A binder for the cell division protein SepF from Oceanivirga had to solve two chemical problems at this site. It needed to cover the greasy side chains of several β-strands while also accommodating nearby glutamates, whose charges are costly to bury without a partner. All structures and binding effects described here were computed, and none were measured.

Target sequence: MAVKFGKFINNESGEETFDFGLKIIRPLNYSSGARKIAELIKQKNIVAFNLENLSSEEAQRTYDFILGATTVLGGRIEKITDKVYASIPASISVENLEEKEEQIEE

Starting binder, a minibinder of 89 residues: SEEEAKRLADEIHDYAQPLGEMVFAKPQEEKSPDLMRLALLVIIAVPFVRIVREKLRKGEPITEKEFELLRRILKKLKAYYDKYLKPLQ

Each variant was built on the best design so far, called the reference, and compared with it. Substitutions always belong to the binder.

The first variant combined Leu40→Asp in helix 2 with Arg72→Tyr in helix 3. Leu40 had rested on target Leu97, while Arg72 formed salt bridges with target Glu98 and Glu102. The pair was computed to be strongly unfavorable, and no reliable binding arrangement emerged. Placing a charge against leucine and removing a partner for two glutamates could both have contributed.

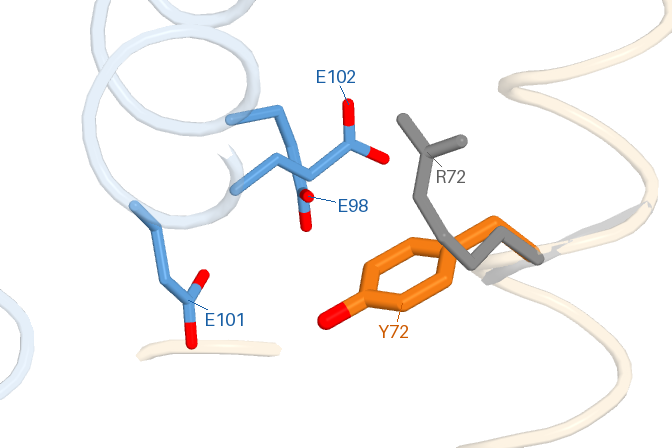
Arg72→Tyr, overlaid on the earlier pose near target Glu98, Glu101 and Glu102, with the old side chain gray, the new one orange and target residues blue. Each close-up shows one of several predicted models, with close polar atoms joined by dashes; a bond that most other predictions lack is treated as absent in the text.

Ser32→Thr changed a loop residue with no lasting target contact, and Leu69→Lys replaced a helix 3 leucine lying against target Glu98. This variant came out ahead in the prediction and became the reference. Thr32 stayed clear of the target, whereas Lys69 kept the packing and added a salt bridge to Glu98. Lysine plausibly suited the spot because it offers both a hydrocarbon stem and a positive tip, though it was not tested alone.

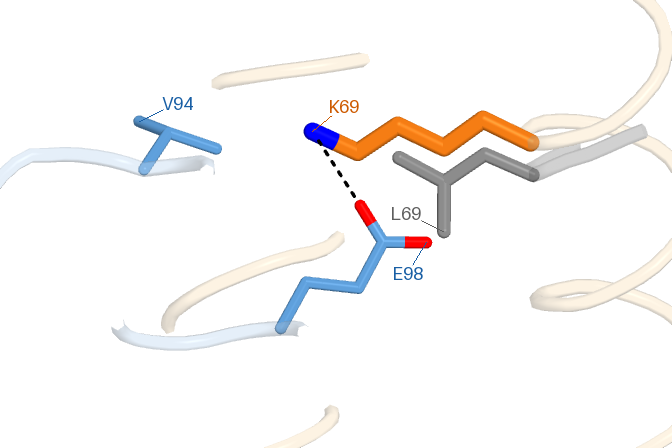
Leu69→Lys beside target Val94 and Glu98.

In helix 2, Ala39→Met was paired with Leu40→Val. Ala39 had only grazed target Leu22 and Ile24, and Leu40 now lay against target Phe20 and Glu101. The combination was predicted to weaken binding sharply. Met39 reached target Ile24 and Val40 met target Phe5, Leu97 and Glu101, but binder Phe24, Met36 and Ile43 each lost a contact. The longer methionine may have displaced its neighbors from the strands.

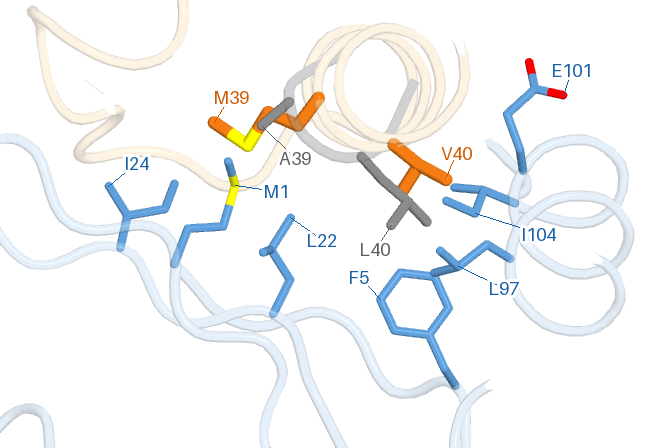
Leu40→Val and Ala39→Met with target Phe5, Leu22, Ile24, Leu97 and Glu101.

Next came Pro18→Ala, at a helix 1 position without a consistent target contact, and Lys31→Tyr, at a loop position touching target Ile24. They were computed to be favorable, and both were carried into a new reference. Tyr31 still covered Ile24, Ala18 gained no partner, and binder Pro33 left target Phe8. An aromatic ring may cover isoleucine better than lysine does, and alanine may steady the helix, but the contacts did not settle which mattered.

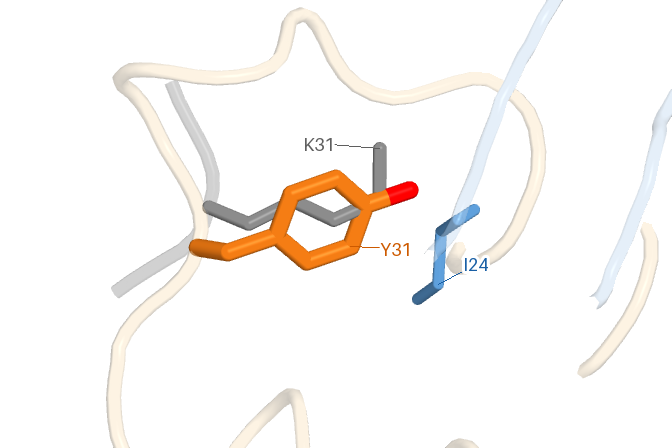
Lys31→Tyr next to target Ile24.

Phe24→Leu altered a helix 1 residue nestled among target Ile24, Ala48, Ile80 and Val84, with a backbone hydrogen bond to target Asn50. Alongside it, Lys76→Tyr changed the helix 3 residue salt-bridged to target Glu101. The variant fell behind in the prediction. The binder shifted, Leu24 no longer reached Ala48, and Tyr76 traded the salt bridge for packing and a hydrogen bond to the backbone of target Glu99. Either poorer filling or the lost charge pair could have been responsible.

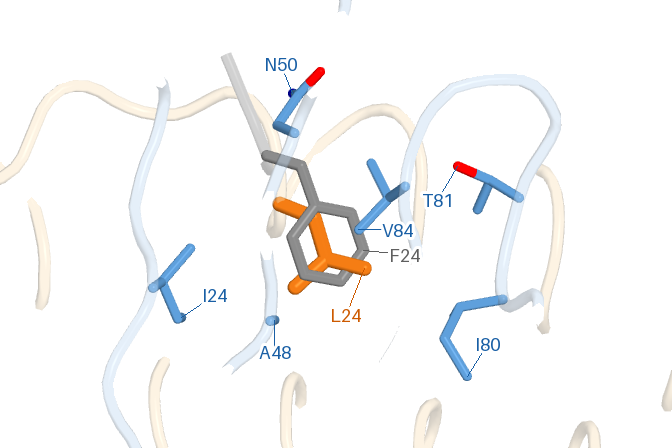
Phe24→Leu among target Ile24, Ala48, Asn50, Ile80 and Val84.

Leu40→Trp and Pro47→Asn both lay in helix 2. In this reference Leu40 merely brushed target Leu22, Ile46 and Leu97, and Pro47 leaned on target Glu78. Predicted binding was essentially unchanged, so the reference stood. Trp40 spread across target Phe20, Gly21, Leu22, Ile46 and Lys100, and Asn47 hydrogen-bonded to target Arg76. Those gains may have been offset by the loss of the binder's Lys69 salt bridge and of its Arg50 hydrogen bond to the backbone of target Lys79.

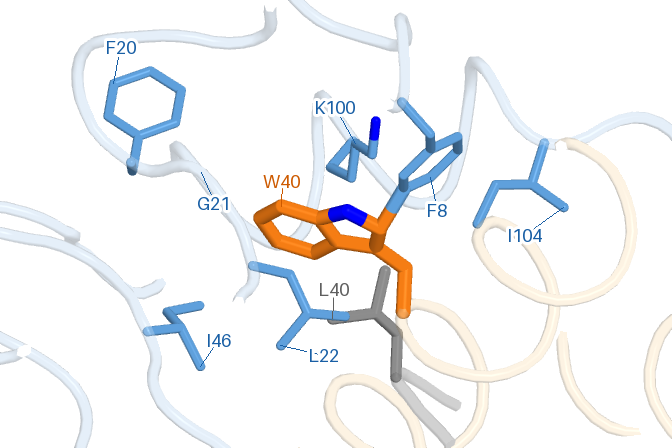
Leu40→Trp with target Phe20, Gly21, Leu22, Ile46 and Lys100.

Val46→Leu and Pro47→His changed adjacent helix 2 residues that touched target Ile80 and Glu78, respectively. Together they were predicted to weaken binding. Leu46 kept its contact, and His47 hydrogen-bonded to Glu78 and reached target Ile88. However, binder Gln17 and Ile43 both lost hold of Ile80, suggesting that the added bulk disturbed the fit along that strand.

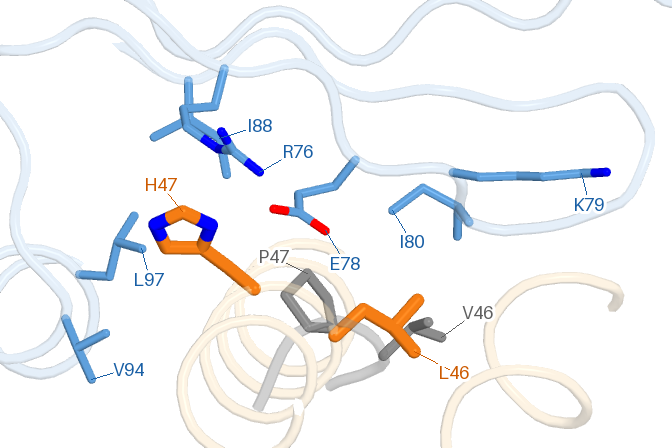
Pro47→His and Val46→Leu near target Glu78, Ile80 and Ile88.

Another variant joined Lys26→Arg, in a loop that skimmed target Arg26, to Ile43→Trp, where helix 2 sat on target Ile80 and Ala86. It came out far behind in the prediction, with no dependable placement on the target. Since lysine to arginine is a mild change, the likelier cause was a tryptophan too large for the space against the strands.

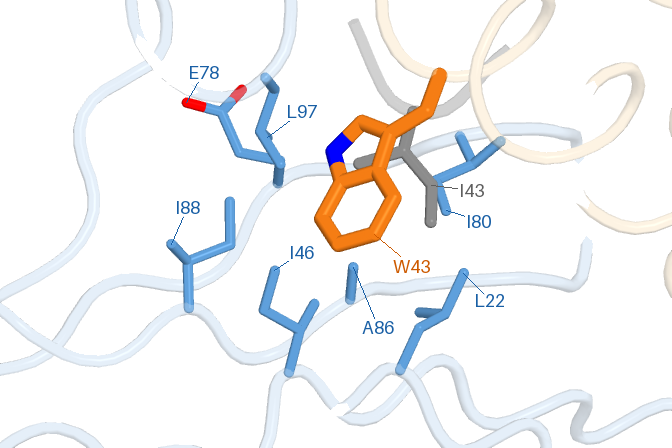
Ile43→Trp amid target Leu22, Ile46, Ile80, Ala86 and Ile88.

The same isoleucine was shortened by Ile43→Val, together with Tyr80→Phe at a helix 3 position that had no regular partner. The computed effect was about neutral, and neither was kept. Val43 retained target Ala86 but lost target Ile80, while binder Phe80 met target Glu106. Valine shares isoleucine's branching next to the backbone, which may have made it an acceptable stand-in.

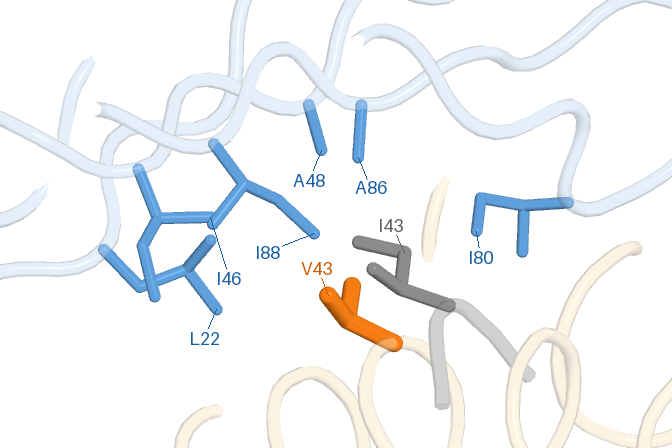
Ile43→Val near target Ile80, Ala86 and Ile88.

Met36→Gln and Val46→Ala replaced helix 2 residues that covered target Leu22 and Ile24, and target Ile80, respectively. The prediction put this variant level with the reference, which stayed in place. Gln36 lay against target Val3 and Phe8 instead, and Ala46 still touched Ile80. Neither original side chain seemed indispensable.

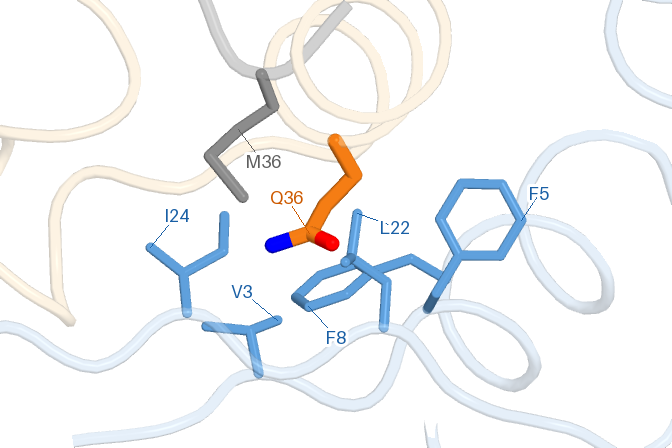
Met36→Gln with target Val3, Phe8, Leu22 and Ile24.

Gly20→Ile added a side chain where helix 1 had hardly touched target Thr81, and Ile43→Leu reshaped the residue on target Ile80 and Ala86. Binding was predicted to weaken greatly. Leu43 kept both partners and Ile20 pressed on Ile80, but binder Gln17 and Phe24 lost their hydrogen bonds to target Ile80 and Asn50. Ile20 may have wedged helix 1 out of position, although leucine's different branching could also have mattered.

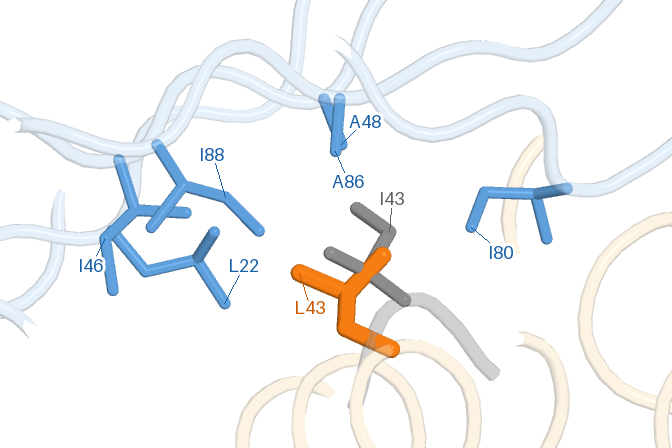
Ile43→Leu near target Ala48, Ile80 and Ala86.

Phe24→Arg changed the ring lodged in the nonpolar patch around target Ile24 and Val84. Its companion, Arg50→Lys in helix 2, replaced a residue bonded to target Glu78 and the Lys79 backbone. The pair was computed to be highly unfavorable, and the complex could not be modelled with confidence. Lysine preserved the charge at position 50, so forcing arginine into the greasy patch was the more probable culprit.

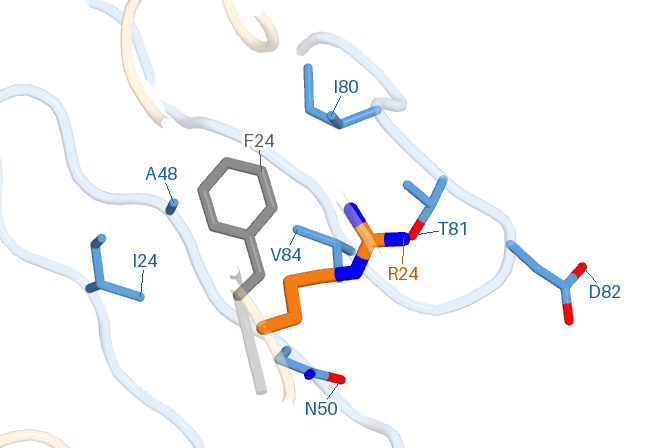
Phe24→Arg, overlaid on the earlier pose, among target Ile24, Ala48, Ile80 and Val84.

Arg37→Leu and Ala39→Trp altered two helix 2 residues, the first without a stable contact and the second just brushing target Leu22 and Ile24. This variant trailed by a wide margin in the prediction. Leu37 found target Ile104 and Glu105, and Trp39 touched target Leu22, Ile24, Ile46 and Ala48. Yet binder Gln17, Met36 and Ile43 each lost a contact, again suggesting that bulk at position 39 came at the expense of the surrounding fit.

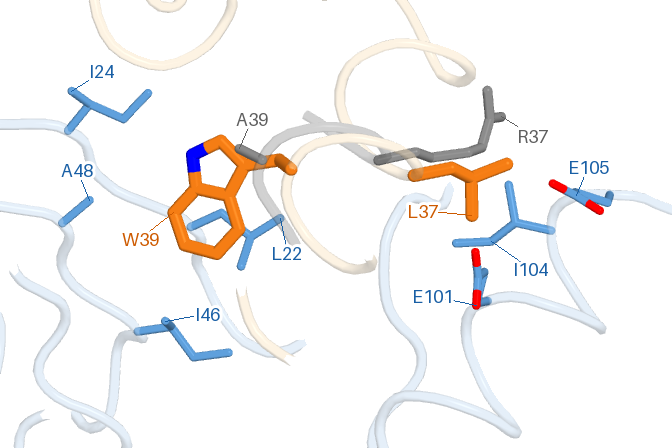
Arg37→Leu and Ala39→Trp with target Leu22, Ile24, Ile46, Ala48, Ile104 and Glu105.

Phe24→Leu returned to the nonpolar patch, this time with Leu40→Phe at the position loosely touching target Leu22, Ile46 and Leu97. The result was computed to be unfavorable. Phe40 settled on Leu97, Leu24 again missed target Ala48, and the binder's Lys69 salt bridge disappeared. Two setbacks with different partners implied that leucine underfilled the patch, without proving it.

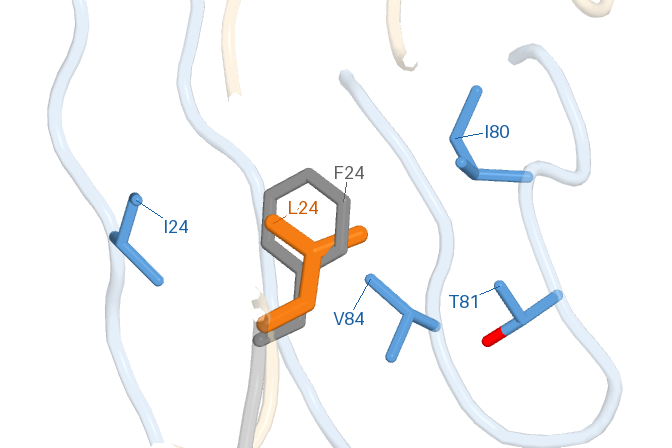
Phe24→Leu, with the old binder overlaid on the new pose, near target Ile24, Ile80, Thr81 and Val84.

Ala39→Phe enlarged the residue skimming target Leu22 and Ile24, while Lys69→Ser shortened the one salt-bridged to target Glu98. The prediction showed much weaker binding. Phe39 lay on Ile24, Ser69 scarcely reached Glu98, and binder Ala25 and Arg50 lost hydrogen bonds to the target. Crowding at position 39 fitted the earlier pattern, and losing the lysine may have added to the cost.

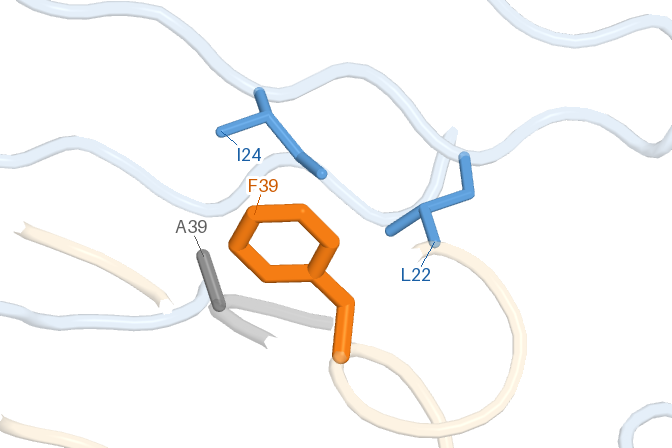
Ala39→Phe beside target Leu22 and Ile24.

Phe24→Glu changed the ring in the nonpolar patch once more, and Gln28→Asn shortened a loop residue hydrogen-bonded to the backbone of target Ile24. These were computed to be very unfavorable, leaving no credible bound arrangement. The patch apparently suited a negative charge no better than a positive one, and asparagine may also have been too short for the hydrogen bond.

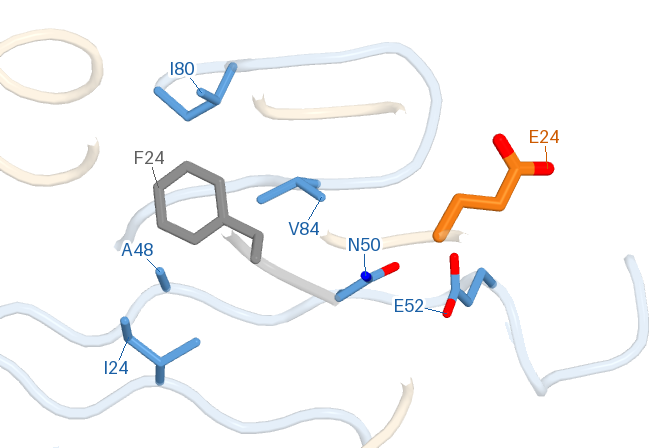
Phe24→Glu, overlaid on the earlier pose, near target Ile24, Ala48, Glu52, Ile80 and Val84.

The best design overall carried Pro18→Ala, Lys31→Tyr, Ser32→Thr and Leu69→Lys. It came out far ahead of the start in the prediction, with a confidently modelled interface.

Final binder: SEEEAKRLADEIHDYAQALGEMVFAKPQEEYTPDLMRLALLVIIAVPFVRIVREKLRKGEPITEKEFEKLRRILKKLKAYYDKYLKPLQ

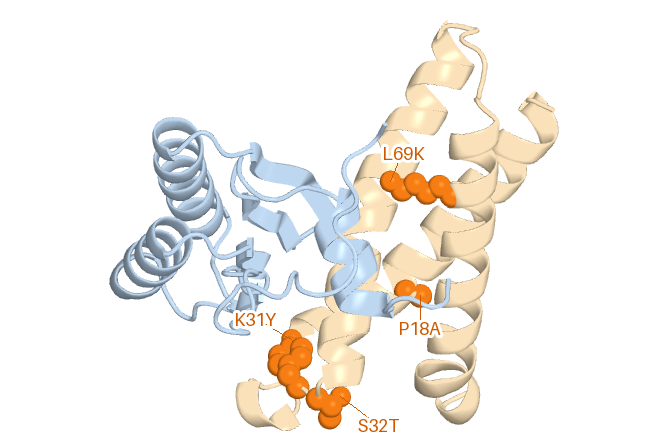
The final complex, with the target pale blue, the binder pale orange and side chains that differ from the start as orange spheres.

The predictions favored a close nonpolar fit on the strands: phenylalanine at binder position 24 against target Ile24, Ala48, Ile80 and Val84, and isoleucine or valine at 43 over target Ala86. Tyr31 also covered target Ile24 in the best design. Around this core, binder Gln17, Phe24, Ala25 and Gln28 made hydrogen bonds involving backbone atoms, and the long, positive Arg50, Lys69 and Lys76 paired with target Glu78, Glu98 and Glu101, respectively.

Because substitutions came in pairs, advice on any single position remains an inference. The predictions favored keeping binder Gly20 and Ala39 small, and avoiding charge at 24, aspartate at 40, and leucine or tryptophan at 43. Positions 36, 40, 46 and 47 tolerated some changes without a predicted gain, and new contacts repeatedly failed to help when existing ones were lost.